Scientist: The target is an HNH endonuclease from Actinomycetes, possibly a single domain of it, and the binder is a 66-residue minibinder.

Target sequence: MVSANVLAQFTRRPPPPGERCELCGEPLPEEHRHLVDTARRSLKCSCPPCHLLFTRPGAGQGRFRAVPDRYLTDPDFTLDGEGWNRLQIPVGLAFFFRNSALDRFAAFYPSPAGATESELDPATWDAVIGSTRLAGLLEDDVEALLLHAERDRPATCTLVPIDVCYELVGRMRLHWKGFDGGSEARAALAEFFDRVASRARPLPAAAGTESARTPGGAP

Starting binder: NKAAREYYLDVEERFEIFELAAYEFVEAAEETGDVSEEDLKDVKKFHREFKGDYENVKYVYFRYLA

Predicted starting complex, target first:
């Protein structure tokens, strides 16, 4: 027998309150995991079982990729002020990911719209960042390199899950005030980097091994 | 109508992708044993539940709304 509740699903307009898994419909807690929809280039909210299904590359014909939960730094990473200036990023922050469809990095920085794509030549990007150890570990579409330049310090680079960058963009869009972003945007940024730093794990020092690339996280 | 068709097609697409991934996960888990029994049970349970929901949506759509 067909229930009236099933028929109503076909006619409803607004989504139910609260977030739900965008594959199976399971209600989700405020903090939850994500998938990347590779066809639409967007995030999908996911419950733990749906997230688990897509941790293997290529699962479900490659339509969805589970966003991992690792934060990595490289103690040997360096990028001096001249290197930073070559990237032509107008603020002290950028994030970069490899777009699998284009097989190159895409670069973004915070702006009043949340993020603006850098117009930097992709080859320059590859030359400055693409040869780094972290770039070699970066999973396409689902992870990003987060660069942060502070006054009078070397730039830092952290490999982060891509949904963390979407969160940053969303927070900047909500809090951006006036010409320079305002105090709320700066406070949101500080909180964001504190959280990233607390989660990050350093790669082991580059020991002259001839083997395959280092696995993510310790040893 | 048009809205009903769009909803049905969305559910169909999501379920088909989910089902393929679920079958692949179960096959790999049984071959390697690298996942917990709890995770395997959860995937199988959610597969059965989503399949039931999908079949009900499909039935309603083709019987009353197509």
């Amino acid at each position: 027998m067909v229930s009236a509740n099933v028929l109503a699903q076909f006619t409803r307009r607004p989504p139910p309150p609260g977030e739900r898994c965008e594959l199976c419909g399971e209600p989700l807690p405020e903090e939850h995991r994500h998938l990347v929809d590779t066809a639409r280039r967007s995030l999908k909210c996911s419950c733990p079982p749906c997230h688990l299904l897509f941790t293997r590359p290529g699962a479900g014909q490659g339509r969805f990729r589970a966003v991992p939960d690792r934060y990595l730094t490289d103690p040997d990473f360096t990028l001096d002020g001249e290197g930073w200036n070559r990237l032509q990023i107008p603020v002290g922050l950028a994030f970069f990911f490899r777009n699998s469809a284009l097989d190159r990095f895409a670069a973004f920085y915070p702006s009043p719209a949340g993020a603006t794509e850098s117009e930097l030549d992709p080859a320059t990007w590859d030359a400055v960042i693409g040869s780094t150890r972290l770039a070699g570990l970066l999973e396409d579409d689902v992870e990003a390199l987060l660069l942060h330049a502070e006054r009078d310090r070397p730039a830092t680079c952290t490999l982060v899950p891509i949904d963390v960058c979407y969160e940053l963009v969303g927070r900047m869009r909500l809090h951006w005030k006036g010409f320079d972003g305002g105090s709320e945007a700066r406070a949101a940024l500080a909180e964001f980097f504190d959280r990233v730093a607390s989660r990050a794990r350093p790669l082991p020092a580059a020991a002259g091994t001839e083997s395959a690339r280092t696995p993510g996280g310790a040893p | 109508n048009k809205a009903a068709r769009e909803y049905y097609l969305d559910v169909e697409e999501r379920f088909e992708i989910f089902e393929l991934a679920a079958y692949e996960f179960v096959e790999a888990a049984e071959e390697t044993g690298d996942v917990s029994e709890e995770d395997l049970k959860d995937v199988k349970k959610f597969h059965r539940e989503f399949k039931g929901d999908y079949e009900n949506v499909k039935y309603v759509y083709f019987r009353y709304l197509a």

What does the site look like?

Colleague: Every structure and binding outcome here is a computational prediction, not a measurement. Two binder helices cover a largely nonpolar surface. One patch centres on the target's Phe10, with Val2, Val6 and Leu7. Another includes its helical Pro49, Leu52, Leu53 and Phe54, bordered by loops carrying Leu23, Glu26 and Arg56. Each round is compared with the current lead, initially the starting binder.

Scientist: The first swap is Tyr8→Phe in the binder's first helix, where the tyrosine only grazes target Phe10. How does it alter predicted recognition of the target?

Colleague: Recognition is essentially unchanged in the prediction, so the current lead stays. Phenylalanine also just brushes Phe10, suggesting that the hydroxyl matters little here.

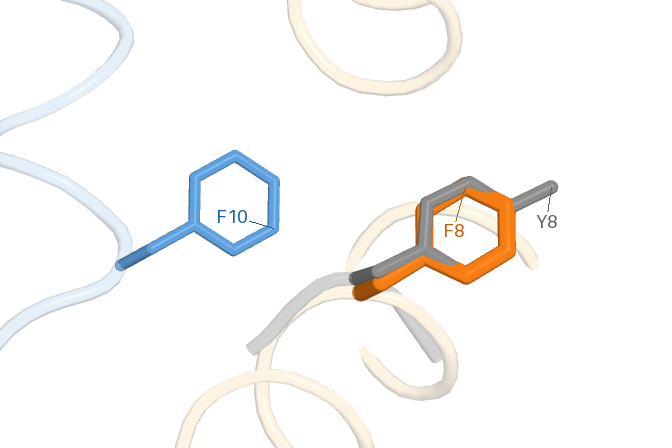
Tyr8→Phe beside target Phe10, with the old side chain gray, the new one orange and the target's residues blue. These views use one predicted model apiece and draw its polar contacts as dashes; the text goes by what most predictions agree on, which may be fewer bonds.

Scientist: Next door, binder Tyr7 hydrogen-bonds to target Gln9 and rests against Gln9 and Phe10. For Tyr7→Phe, is predicted binding stronger or weaker?

Colleague: Neither; about equal, and Tyr7 stays. The variant cannot be placed reliably. Phenylalanine lacks a hydroxyl for hydrogen bonding, so that bond may be dispensable.

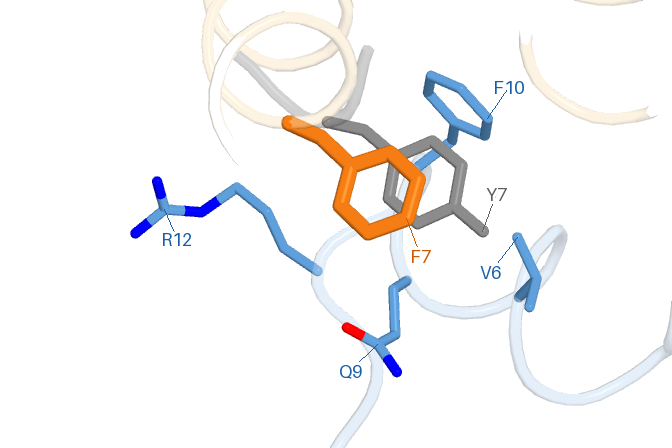
Tyr7→Phe with target Val6, Gln9, Phe10 and Arg12.

Scientist: Now Ala21→Ser with Tyr61→Phe. Ala21, in the first helix, touches target Leu53 and Phe54; Tyr61, in the second, touches target Phe10. With only these differences, would binding remain the same?

Colleague: No, it is predicted to decrease, and neither swap is kept. There is no dependable structure to inspect. Serine may put a hydroxyl on a nonpolar surface without a partner, but either swap could be responsible.

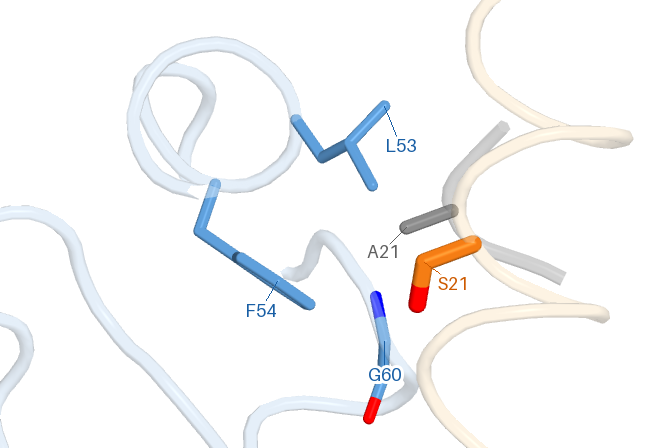
Ala21→Ser with target Leu53, Phe54 and Gly60.

Scientist: Binder Leu20, in the first helix, lies against target Gly60 and Gln61. What is the expected outcome of Leu20→Met?

Colleague: Likely comparable to the current lead, which stays. Methionine meets the same residues, so a more flexible nonpolar chain appears to offer nothing extra.

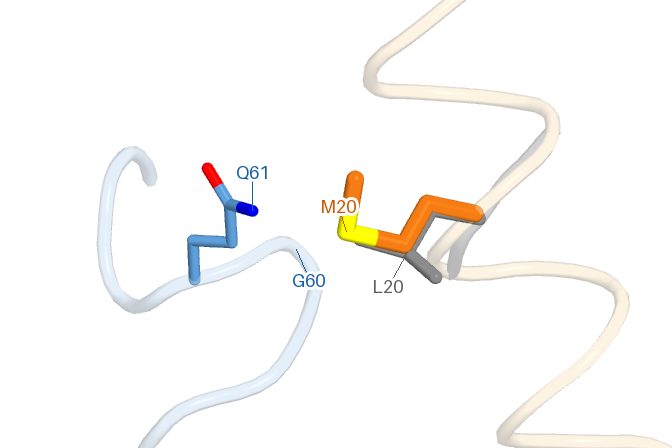
Leu20→Met with target Gly60 and Gln61.

Scientist: Near the end of the second helix, binder Tyr64 leans on target Val2. Does Tyr64→Lys strengthen the binder's hold?

Colleague: No, predicted binding gets weaker, so Tyr64 remains. The variant's placement is uncertain. A flexible, charged lysine is plausibly a poorer cover for valine than a broad aromatic ring.

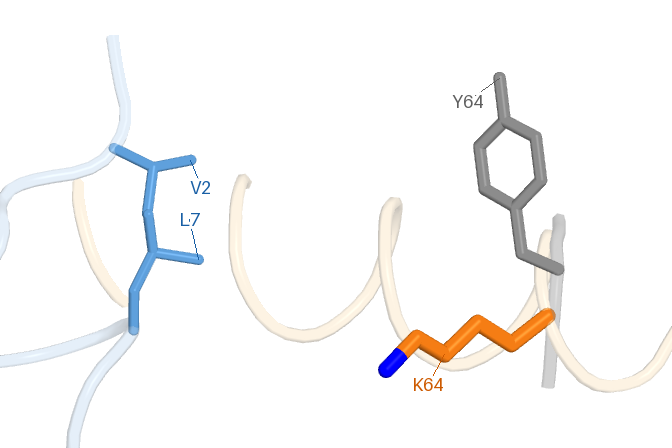
Tyr64→Lys with target Val2 and Leu7.

Scientist: On the same helix, binder Val60 nestles among target Val2, Val6, Leu7 and Phe10. What does Val60→Ile do to recognition?

Colleague: Predicted recognition is about the same, and Val60 stays. Isoleucine contacts only Leu7, and binder Tyr7 loses its hydrogen bond and packing with target Gln9. The contacts don't explain why these losses cost so little.

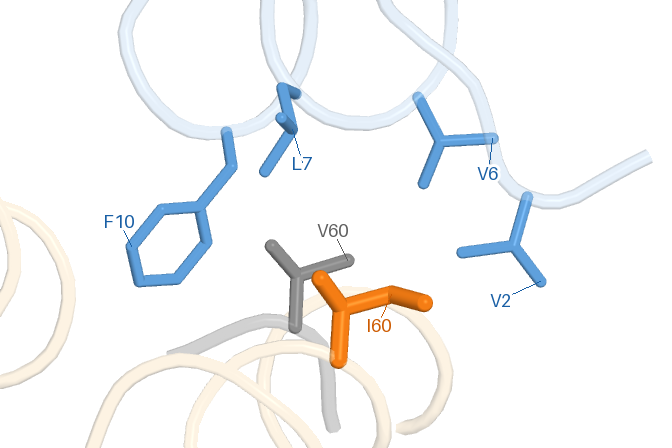
Val60→Ile with target Val2, Val6, Leu7 and Phe10.

Scientist: Suppose Val60→Ile comes with Phe25→His. Binder Phe25, in the first helix, covers target Leu52 and Leu53. Stronger or weaker?

Colleague: Weaker, by prediction, and the pair is dropped. No trustworthy arrangement emerges. Since Val60→Ile alone makes little difference, histidine is the likelier cause, perhaps because its polar ring suits the leucines less well.

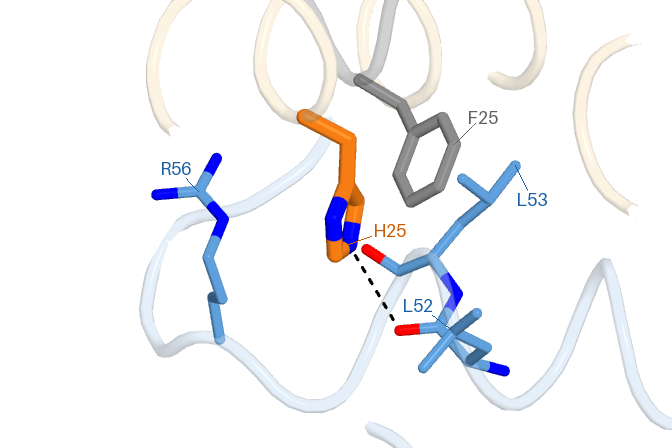
Phe25→His with target Leu52, Leu53 and Arg56.

Scientist: Phe25→Ile keeps the side chain facing those leucines nonpolar. If it were the only difference from the current lead, would binding hold steady?

Colleague: No, it is expected to fall, so Phe25 stays. Again the new contacts are uncertain. Being nonpolar seems insufficient here; phenylalanine's reach and flat face may both matter.

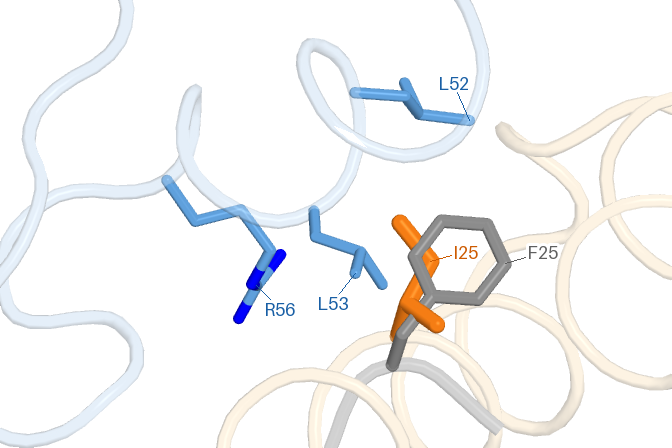
Phe25→Ile with target Leu52, Leu53 and Arg56.

Scientist: This round pairs Leu20→Thr with Asp42→Leu. Leu20 contacts target Gly60 and Gln61, while Asp42, in the second helix, scarcely reaches target Pro49. What outcome is expected?

Colleague: Likely a large improvement, and this becomes the current lead with both swaps. Thr20 only skims Gly60, while Leu42 settles against Pro49, and binder Phe18 gains contact with target Leu23. Replacing a carboxylate with a hydrocarbon beside proline's nonpolar ring is an appealing explanation, since charges are costly to shield from water. This round cannot separate the swaps, though.

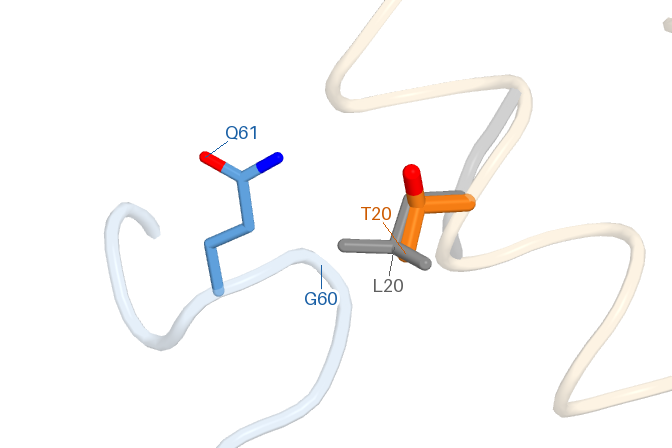
Leu20→Thr with target Gly60 and Gln61.

Scientist: Early in the first helix, binder Ala4 sits against target Phe10, which Tyr8 brushes. Do Ala4→Leu and Tyr8→Glu together tighten the hold?

Colleague: No, modelled binding gets far weaker, and neither is carried forward. The variant has no reliable placement. Leucine might crowd Phe10, or glutamate might bring an unwelcome charge near it; their effects can't be told apart.

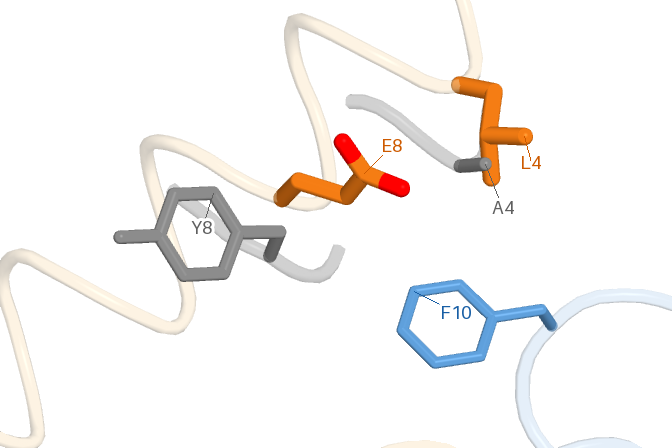
Ala4→Leu and Tyr8→Glu laid onto the earlier design's pose, with target Phe10.

Scientist: Binder Arg14, in the first helix, lies along target Leu23 and hydrogen-bonds to its backbone. How does Arg14→Tyr affect recognition?

Colleague: Predicted recognition worsens, so Arg14 stays. Tyrosine meets target Phe64 instead of Leu23. Binder Phe46 gains target Cys50, but binder Ala21 and Ala22 lose target Leu53. Arginine's long chain with hydrogen-bond donors at its tip probably suits that loop backbone better than a rigid ring.

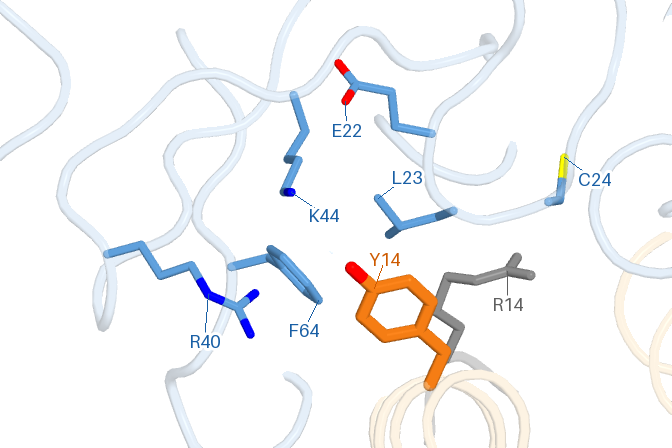
Arg14→Tyr with target residues including Glu22, Leu23, Cys24 and Phe64.

Scientist: Take Ala21→Ile with Phe25→Leu. Ala21 touches target Leu53 and Phe54, and Phe25 touches target Leu52 and Leu53. Which word fits, stronger or weaker?

Colleague: Weaker, by a large predicted margin, so both are dropped. The bound geometry is unresolved. Losing the Phe25 ring fits the earlier setbacks, and isoleucine, which branches near the backbone, may sit awkwardly at position 21. Neither effect is isolated.

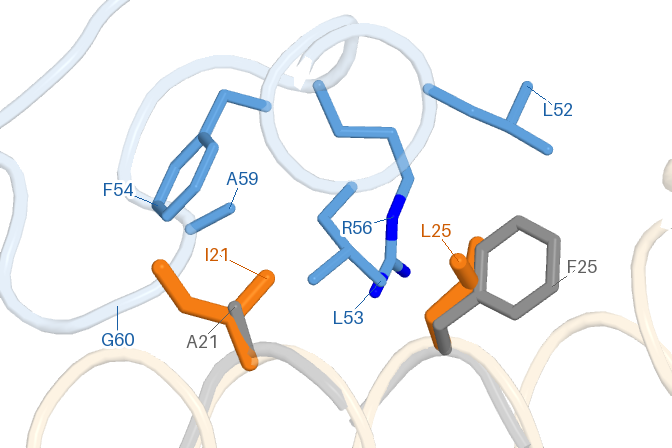
Ala21→Ile and Phe25→Leu laid onto the earlier design's pose, with target residues including Leu52, Leu53 and Phe54.

Scientist: Binder Phe18, midway along the first helix, contacts target Leu23, Cys50 and Leu53. With Phe18→Glu alone, would binding stay the same?

Colleague: No, it is predicted to drop sharply, and Phe18 remains. Glutamate's contacts can't be assigned with confidence. The swap probably removes a nonpolar bridge between the target's loop and helix while burying a charge there.

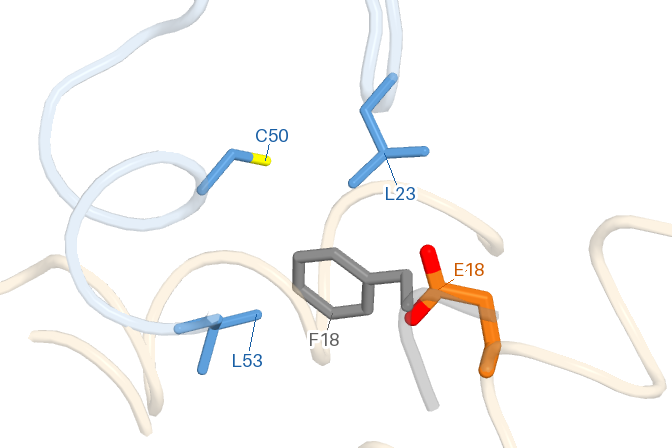
Phe18→Glu laid onto the earlier design's pose, with target Leu23, Cys50 and Leu53.

Scientist: Back to binder Ala21, against target Leu53 and Phe54. What is expected of Ala21→His relative to the current lead?

Colleague: Likely improved, and His21 joins the current lead. It keeps both neighbours. Binder Asp34 gains a salt bridge with target Arg56, and binder Leu42 reaches target Leu52. Meanwhile, binder Glu13 loses its salt bridge to target Arg63, and binder Ile17 leaves target Phe54 and Phe64. A flat ring may cover this spot in a way serine and isoleucine cannot, though those came with other swaps, and the rearrangements blur the cause.

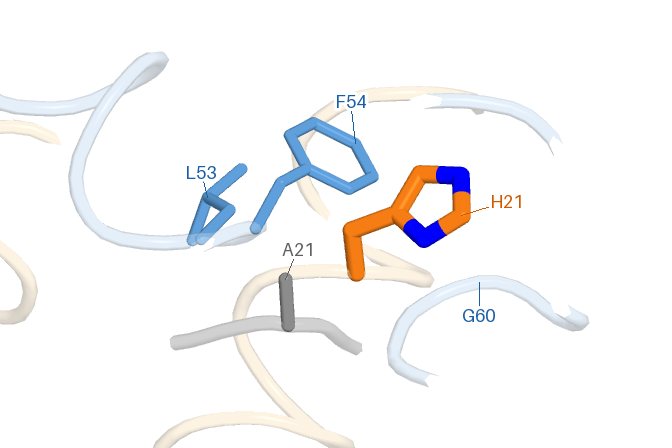
Ala21→His with target Leu53, Phe54 and Gly60.

Scientist: Binder Glu24, in the first helix, hydrogen-bonds to the backbone of target Gly60. Does Glu24→Leu strengthen binding?

Colleague: No, computed binding gets much weaker, so Glu24 stays. Leucine cannot make that bond and only grazes target Arg56. The new contacts of binder Asp34 and Leu42 disappear. Binder Glu13 and Ile17 regain target Arg63 and Phe64 respectively, and binder Phe46 touches target Glu26, apparently without compensating. This loop seems to prefer a polar partner.

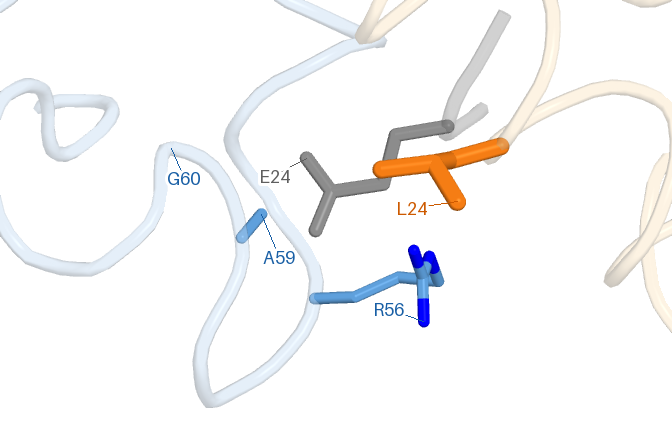
Glu24→Leu with target Arg56, Ala59 and Gly60.

Scientist: In the second helix, binder Phe46 rests on target Cys24 and Pro49. How does Phe46→Arg change recognition?

Colleague: Predicted recognition improves, and Arg46 enters the current lead. Arginine keeps those contacts, lies against target Glu26 and forms a salt bridge with it. Binder Ile17 and Phe18 pick up target Leu23, and Ile17 also target Phe64, although binder Asp34 and Leu42 lose target Arg56 and Leu52 respectively. Arginine probably serves twice over, its stem supplying packing and its tip pairing with the acid.

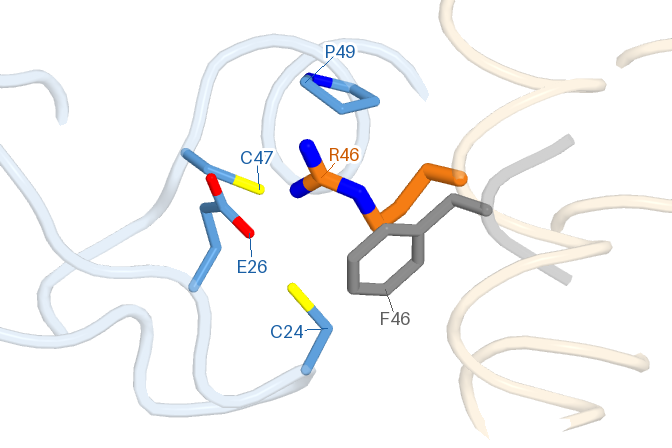
Phe46→Arg with target Cys24, Glu26, Cys47 and Pro49.

Scientist: Now Arg14→Phe with Leu65→Tyr. Arg14 holds target Leu23 through packing and a backbone hydrogen bond; Leu65, ending the second helix, touches target Phe10. Stronger or weaker?

Colleague: Far weaker in the prediction, so neither is kept. Phe14 touches Leu23 without the hydrogen bond, and Tyr65 hardly meets Phe10. The binder shifts, and its Ile17 and Phe18 lose Leu23. The missing bond echoes Arg14→Tyr, but Tyr65 may share the blame.

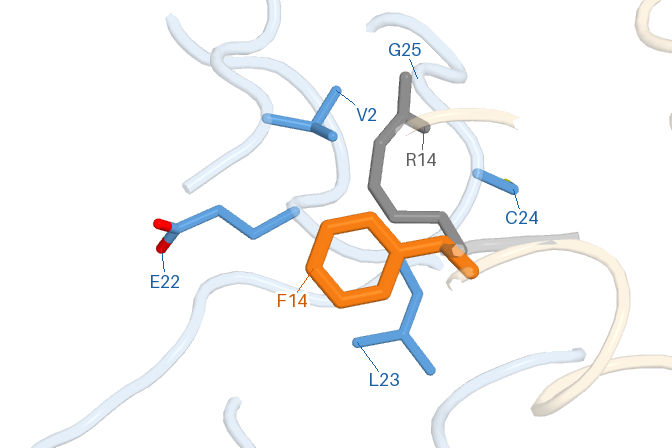
Arg14→Phe with target residues including Glu22, Leu23 and Cys24.

Scientist: Binder Thr20 now has no consistent contact with the target. If Thr20→Leu, restoring the starting residue, were the only difference, would binding remain the same?

Colleague: Yes, it is predicted to stay about the same, and Thr20 is retained. Leucine finds no lasting contact either. This suggests Asp42→Leu drove the earlier paired gain, although the surroundings have changed since.

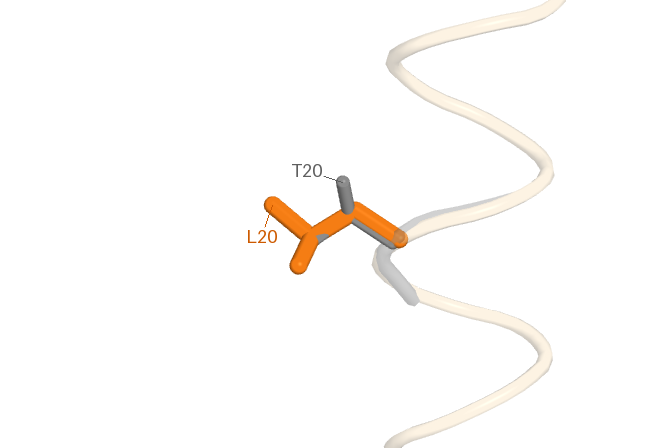
Thr20→Leu, with no target residue close enough to be drawn.

Scientist: Which design comes out best overall?

Colleague: The one carrying Leu20→Thr, Ala21→His, Asp42→Leu and Phe46→Arg. Its predicted binding is far better than the start's, and its interface is modelled with confidence.

Final binder: NKAAREYYLDVEERFEIFETHAYEFVEAAEETGDVSEEDLKLVKKRHREFKGDYENVKYVYFRYLA

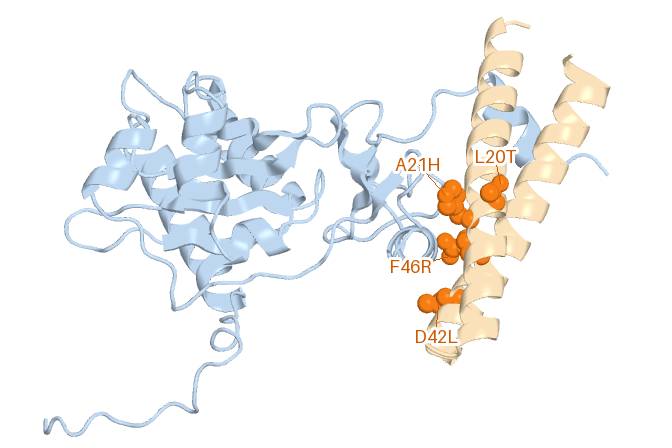
The final complex, with the target pale blue, the binder pale orange and side chains that differ from the start as orange spheres.

Scientist: So what does this target want from a binder?

Colleague: The predictions favor nonpolar coverage with polar partners along the loops. Around target Leu53, they favor rings: binder Phe18, His21 and Phe25. Beside target Pro49, leucine at binder position 42 probably beats an acid. At the target's Phe10 patch, they support keeping binder Ala4, Tyr61 and Leu65, though these change only in paired swaps, and Tyr64 over target Val2.

Along the loops, they favor binder Arg14 at the backbone of target Leu23 and binder Arg46 opposite target Glu26. They also prefer binder Glu24 to leucine, even though it has no steady contact in the final model. Binder positions 7, 8, 20 and 60 tolerate conservative swaps.

The changes they disfavor are charges in place of binder Phe18 or Tyr64, smaller or more polar replacements for Phe25, and rings or hydrocarbons that give up a hydrogen bond to the target's backbone.